# Editing a helical minibinder against a DUF3768 protein

The starting design is an 83-residue minibinder whose third and fourth helices lie against an acidic patch of loops and strands. Its target is a DUF3768 domain-containing protein from Alphaproteobacteria.

Target sequence, possibly one domain of the protein: MTDATTDMLQRIRLHLARSKDFPDGSARHGYEFVAPLDATGHIAVEAWKDLRERCTVTRFWGSDVPEQGRLLHRAGGADGASWVFDYEEGQSDDDETGYRFGDHAFVPGEYVSLRDEDGVMHTFVVFTVQPAA

Starting binder sequence: SKERRRKERIAKKAIELVEKSDLSDDIKKMIILVLHIYVEEGLSRRKAANLVYRNLKLLLSDEKEVLKAYYIFADMFKEARRQ

A model of the two together, with the target as the first chain:
Amino acid sequence: MTDATTDMLQRIRLHLARSKDFPDGSARHGYEFVAPLDATGHIAVEAWKDLRERCTVTRFWGSDVPEQGRLLHRAGGADGASWVFDYEEGQSDDDETGYRFGDHAFVPGEYVSLRDEDGVMHTFVVFTVQPAA
Amino acid sequence: SKERRRKERIAKKAIELVEKSDLSDDIKKMIILVLHIYVEEGLSRRKAANLVYRNLKLLLSDEKEVLKAYYIFADMFKEARRQ
């Protein structure tokens, strides 16, 4: 079961960065997701194709009910290929899009953005990246 | 609009499921009210679900019972959104 591809799986924790409603950010608002990362910290699409059942997402948002989802890769559109957090199979209306996730290195201290189900952009700091194996 | 008509169809199905469920009458009435708001205000699935969750926390004192009732609703709402 363990091979070089599964060794690429990382658990990535994102915390809400500074924003109007959270001047110092928030560790209680964010995501924890599993994705295969290459040596530079970028999501490895080909490994994801083999490991998609392991690439899960947990959303935590203050006192809201926690949600569980999947990390999915959608082939290109006007903005290029995109990564989404998908919470309900067969329904895309509440997907959240990782802004340029394909171009981003997931390294602690880096900033990433997601567009929520209402189209609002939020920025997060990568808090931890740890082996998920 | 298409979006409103979709939500009306979903709400109608979800109400049918809720009415048949073993949830208490007070919880059924609250969920049905939230499903009307879901349509009238055009709420996302997430916002409607959180409104149910918040109201369950007001109606029930035990977190275990809150989560149990929430997931009964969530399964019915998920089923109503399938076509």

On the binder's helix 3, R46 forms salt bridges with target E67, E96 and E117, despite lying near the target's positive R59. Beside it, R45 pairs with target E67 and D94, and K47 with target D118. Binder S44 hydrogen-bonds to target E117, and binder N50 to target D64 and the backbone of V65. The binder's Y53 and Y70 rest against that same valine. Binder R6, K78 and R81 meet the target loop carrying E88, Q91 and D93.

All structures and outcomes here are predictions, with no measured affinities behind them. Each mutant is made from the best binder so far, called the parent, and compared with it.

## F77M and R82K

On helix 4, F77 has no lasting target contact, and R82 only grazes target Q91. What happens when they become methionine and lysine?

Predicted affinity is higher, and both edits carry forward. Their own contacts stay the same, but binder R81 now lies against target Q91. Changing its neighbours may help that arginine settle.

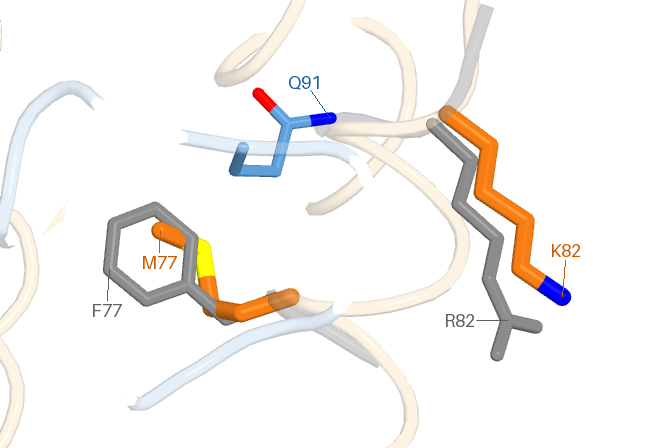
R82K and F77M near target Q91, with old side chains gray, new ones orange and target residues blue. These views use one predicted model apiece and draw its polar contacts as dashes; only those that persist from model to model count as bonds in the text.

## E41K and A69Y

Neither E41 on helix 2 nor A69 on helix 4 engages the target. What follows from reversing one's charge and giving the other a ring?

The pair is predicted to improve binding, so this mutant becomes the parent. Neither new residue makes a steady contact. A more positive binder plausibly suits the acidic site, though the tyrosine could also contribute.

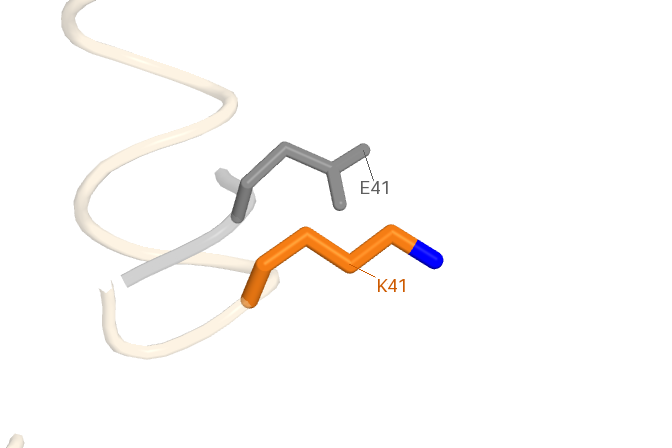
E41K, with no target residue close enough to draw.

## Y53K and V66T

Y53 on helix 3 leans on target V65, while binder V66 on helix 4 has no regular partner across the interface. How do lysine and threonine compare?

Predicted binding is much weaker, and the parent stays. K53 hydrogen-bonds to target S63 and pairs with D64, but the binder shifts, and its R6 trades target Q91 and D93 for E88. The new polar contacts may be poor compensation for a ring covering a nonpolar side chain.

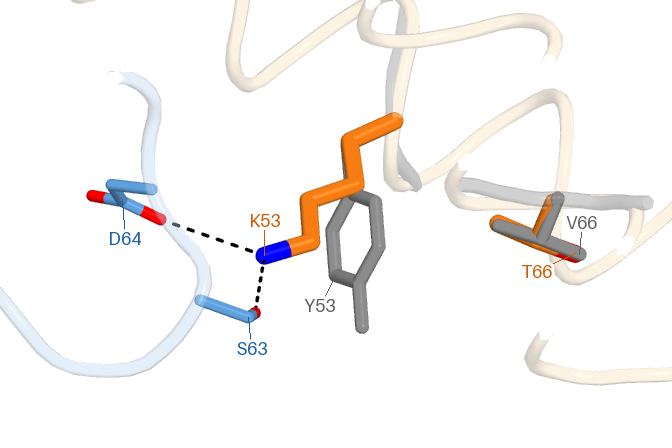
Y53K and V66T with target S63 and D64.

## K78R and R81L

On the parent's helix 4, K78 rests on target E88. R81 bridges to target E88, D93 and D94, and meets Q91 through packing and a backbone hydrogen bond. What if arginine goes to position 78 and leucine to 81?

Predicted affinity is far lower. R78 forms a salt bridge with target E88, but L81 retains only the packing against Q91. The likely cost is leaving an acidic loop without a well-placed positive charge.

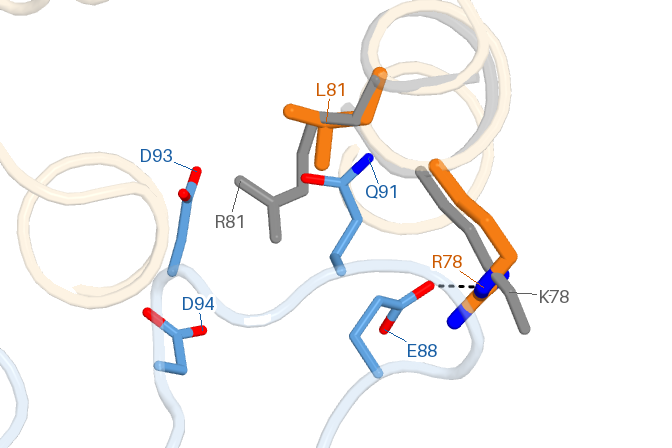
R81L and K78R with target E88, Q91, D93 and D94.

## R46Y and Y70L

Binder R46 reaches target E67, E96 and E117, and binder Y70 touches target V65. How does the design fare with tyrosine and leucine in their places?

These edits are predicted to impair binding severely. The mutant cannot be placed reliably, so its contacts are unknown. Tyrosine cannot balance a cluster of glutamates, which is a likely cause, although losing the ring at 70 may add to it.

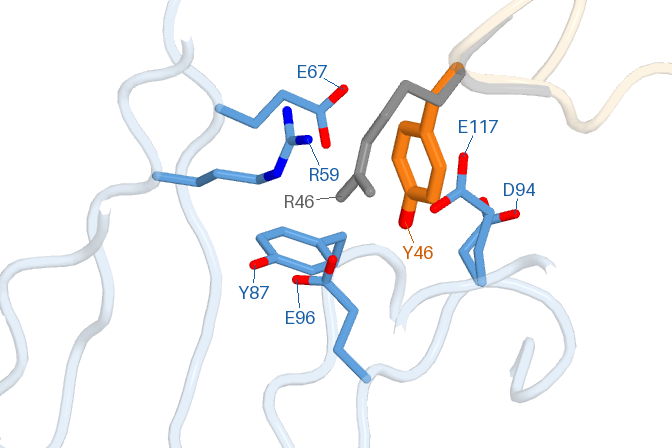
R46Y among target R59, E67, Y87, D94, E96 and E117.

## R46L and R81K

Suppose R46, amid the target's glutamates, becomes leucine, while R81, at its acidic loop, becomes lysine. What should we expect?

Predicted binding is far weaker, with no trustworthy bound arrangement. Lysine preserves the charge at 81, so suspicion falls on putting a hydrocarbon among carboxylates at 46. The pairing cannot show that the lysine is harmless.

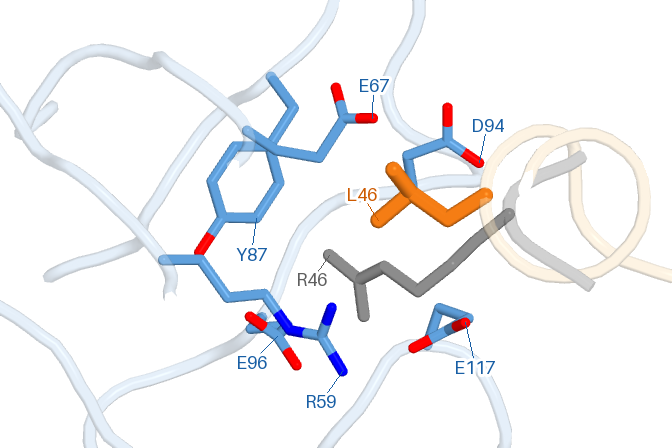
R46L with target R59, E67, E96 and E117 among the residues shown.

## R46Y and N50D

Tyrosine again replaces the glutamate-binding R46, and N50, which touches and hydrogen-bonds to target D64, becomes aspartate. How does the interface respond?

Predicted affinity is much lower, and the binder's placement is uncertain. Besides removing the arginine's charge, the edits would set a carboxylate beside target D64, probably turning attraction into repulsion.

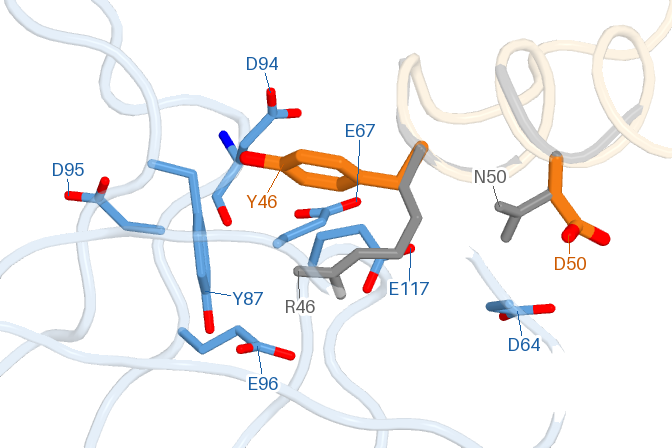
R46Y and N50D with target residues including D64, E67, E96 and E117.

## V18I and L33D

V18 on helix 1 and L33 on helix 2 lie outside the interface. What comes of changing them to isoleucine and aspartate?

The mutant is predicted to bind much more weakly. Both positions remain off the target, yet binder R81 loses its bonds to target Q91, D93 and D94, while binder N50 gains one to the backbone of target V65. A charge at 33 may disturb packing between the binder's helices.

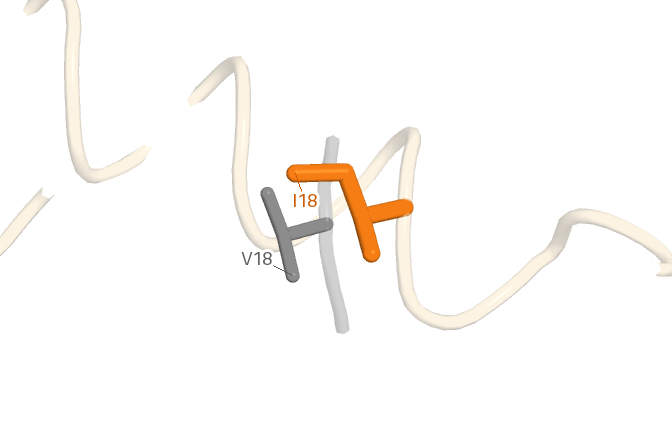
V18I, with no target residue in drawing range.

## R46N and K78N

Binder R46 pairs with the target's glutamates, and binder K78 lies along target E88. What does asparagine do at both positions?

Predicted affinity is far lower, and no dependable pose emerges. Asparagine is polar but short and neutral, which suggests that hydrogen bonding alone cannot replace reach and charge.

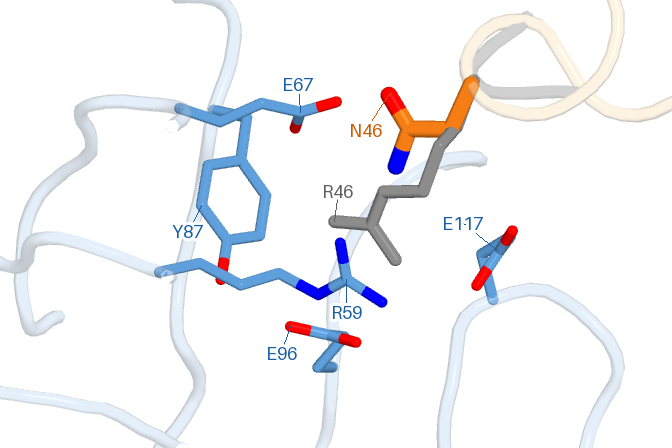
R46N beside target R59, E67, Y87, E96 and E117.

## R45K and Y70F

R45 on helix 3 bridges target E67 and D94, and Y70 on helix 4 meets target V65. Lysine keeps the charge and phenylalanine the ring, so what changes?

Predicted binding becomes much weaker. F70 still meets target V65, while K45 keeps target D94 but swaps E67 for E88. Binder R81 also loses its bonds to target Q91 and D93. Arginine's broad tip may hold a geometry that lysine cannot, though the missing hydroxyl at 70 could matter too.

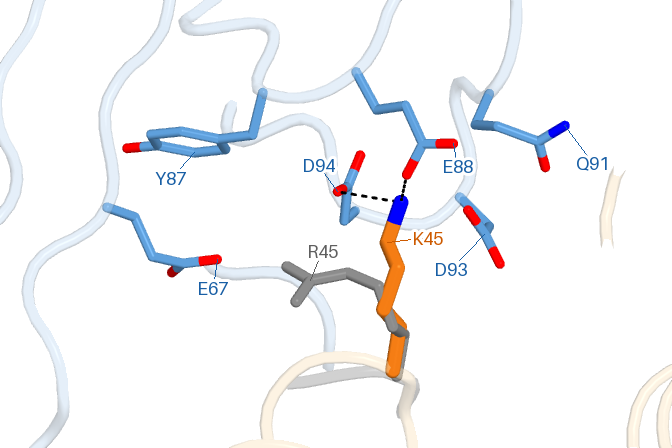
R45K with target E67, Y87, E88, Q91, D93 and D94.

## L23F and K41E

Neither L23, in a binder loop, nor K41 holds on to the target. What if the first becomes phenylalanine and the second returns to glutamate?

Together they are predicted to impair binding greatly. Neither makes a steady contact. Binder R54 gains a salt bridge to target D64, but binder R81 loses its bonds to target Q91, D93 and D94. A preference for positive charge would fit both edits tried at 41, but each came with another change.

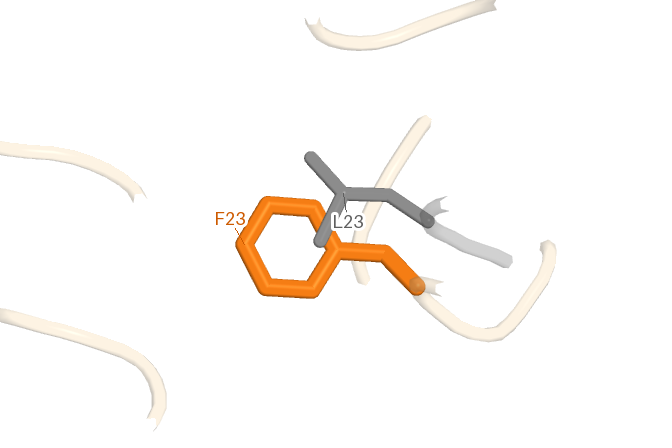
L23F, with no target residue near enough to show.

## V66A and D75G

V66 and D75 sit on helix 4 without consistent target contacts. What is the effect of trimming them to alanine and glycine?

Predicted binding is stronger, and this mutant is the new parent. The contact changes are on helix 3: R54 pairs with target D64, and N50 moves its hydrogen bond from target D64 to the backbone of V65. Removing a negative charge may help, as may a small adjustment in helix packing.

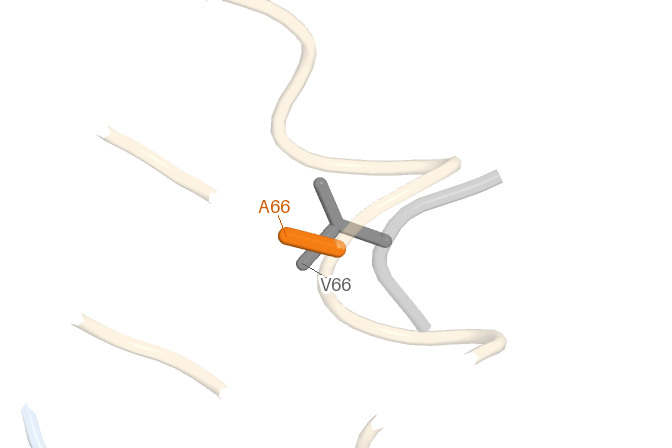
V66A, with no target residue close enough to appear.

## N50H and Y53T

Binder N50 now touches target D64 and bonds to the backbone of V65, whose side chain meets binder Y53. How do histidine and threonine fare here?

Predicted affinity is much lower, leaving no reliable picture of the complex. Histidine may fit the backbone hydrogen bond poorly, and threonine is probably too short to cover the valine.

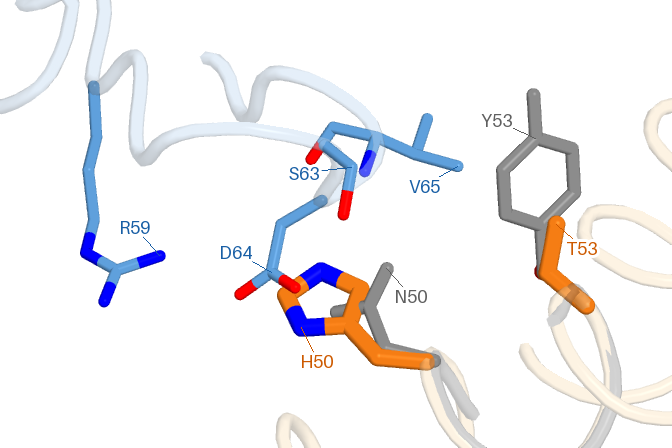
N50H and Y53T with target R59, S63, D64 and V65.

## E3K and M77Y

E3 on helix 1 and M77 on helix 4 have no steady target partners. What do lysine and tyrosine bring?

Predicted binding is weaker. Y77 brushes target D93, while binder R6 and R81 lose their hydrogen bonds to target Q91, and R81 loses target D94. The ring may crowd this loop. Added positive charge evidently does not guarantee a gain.

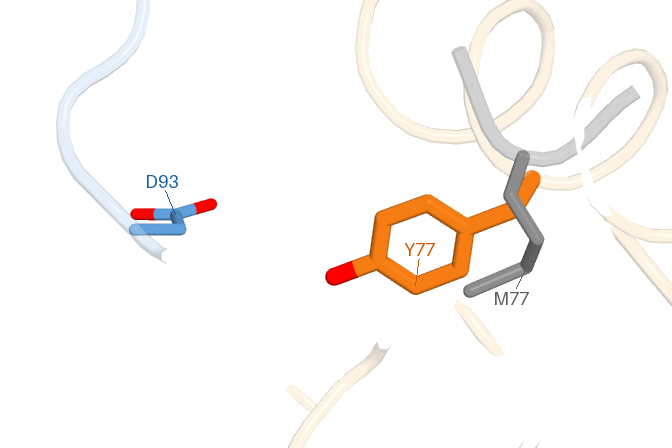
M77Y beside target D93.

## R46G and R81A

Binder R46 engages the target's glutamate cluster, and binder R81 its acidic loop. What happens when they shrink to glycine and alanine?

Predicted affinity is far lower. G46 scarcely reaches target E67, and A81 has no lasting contact. The binder moves, bringing its E3 and K7 to target D93 but separating its S44 from target E117. The arginines probably help set the binder's position.

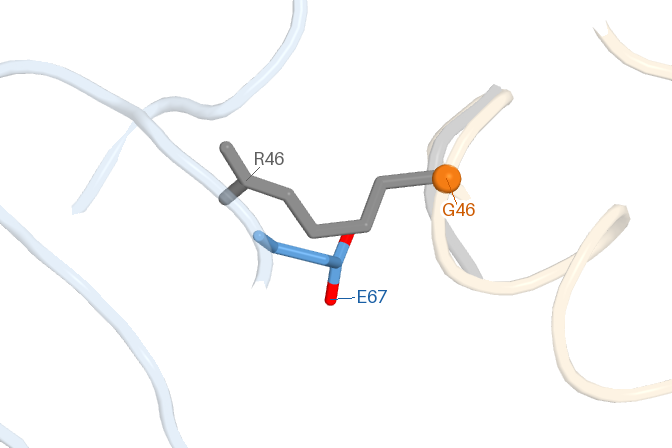
R46G with target E67.

## Y70Q and R81L

On helix 4, Y70 covers target V65 and R81 bridges the acidic loop. What results from glutamine at 70 and leucine at 81?

The combination is predicted to impair binding sharply, and the pose is unresolved. Either mismatch could be responsible: a polar amide facing valine, or a nonpolar leucine facing carboxylates.

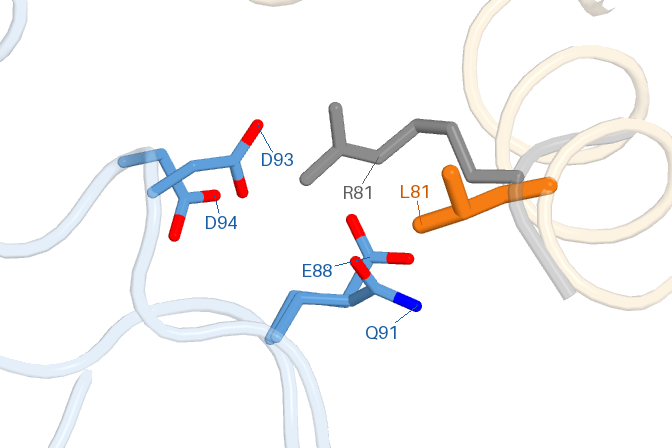
R81L near target E88, Q91, D93 and D94.

## S44E and R81T

S44, in the loop before helix 3, hydrogen-bonds to target E117, while binder R81 pairs with target E88, D93 and D94. Where do glutamate and threonine lead?

They give much weaker predicted binding. The binder shifts, T81 is out of steady contact, and E44 lies near target D116 and D118. Repulsion there probably compounds the loss of the arginine's salt bridges.

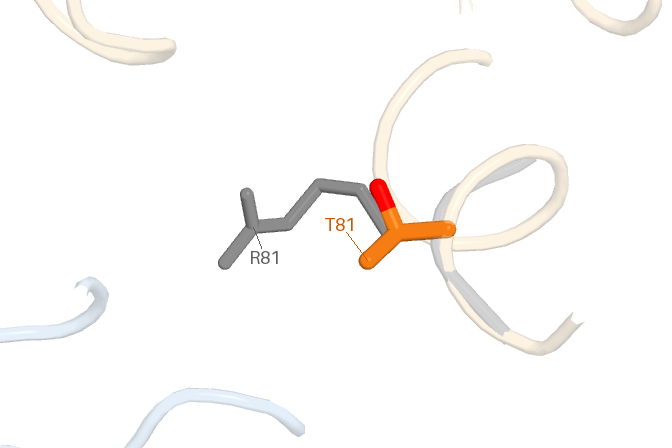
R81T, with no target residue close enough to include.

## R46K and Y53F

Lysine preserves the charge that R46 offers the target's glutamates, and phenylalanine the ring that Y53 sets on target V65. How does this pair compare with the parent?

Predicted affinity is much lower. F53 still touches the valine. K46 lies against target E67 and Y87 and bonds to the backbone of D94, but keeps a salt bridge only with E117. Binder K47 and R81 lose bonds as well. This suggests that the cluster favors arginine's forked shape, though the lysine is not tested alone.

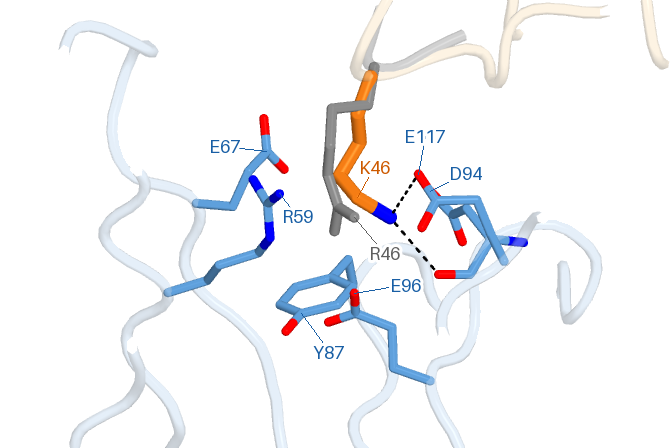
R46K among target R59, E67, Y87, D94, E96 and E117.

## The resulting design

The best design carries E41K, V66A, A69Y, D75G, F77M and R82K, and its predicted binding is far stronger than the starting design's. None of these residues does more than graze the target, so their benefit appears indirect.

Final binder sequence: SKERRRKERIAKKAIELVEKSDLSDDIKKMIILVLHIYVEKGLSRRKAANLVYRNLKLLLSDEKEALKYYYIFAGMMKEARKQ

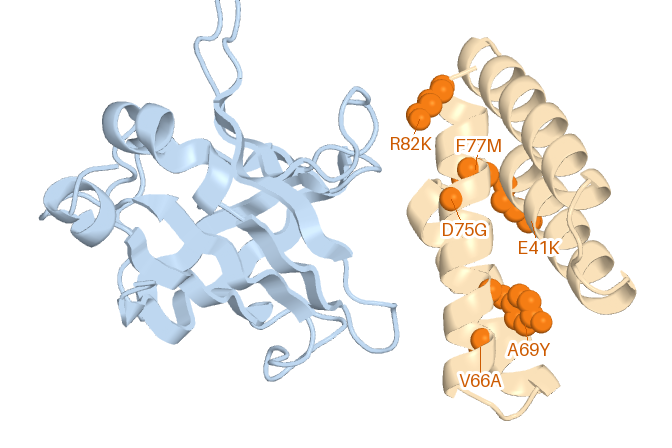
The final complex, with the target pale blue, the binder pale orange and side chains that differ from the start as orange spheres.

## What this target wants

The predictions favor arginine at binder position 46 for target E67, E96 and E117, at 45 for target E67 and D94, and at 81 for target E88, D93 and D94. Binder R6, K47, R54 and K78 extend this positive face. Around target V65, the favored binder offers tyrosines at 53 and 70, leucine at 67, and asparagine at 50 for the backbone hydrogen bond. A small, neutral serine at 44 suits target E117.

Because the edits come in pairs, each individual preference is an inference. Taken together, the predictions argue against replacing the central arginines, even with lysine, against acidic residues at binder positions 44 and 50, and against removing the rings beside target V65 or charging a hydrophobic position such as binder L33. They favor preserving the contact residues and adjusting the scaffold around them, with less negative charge as a promising direction.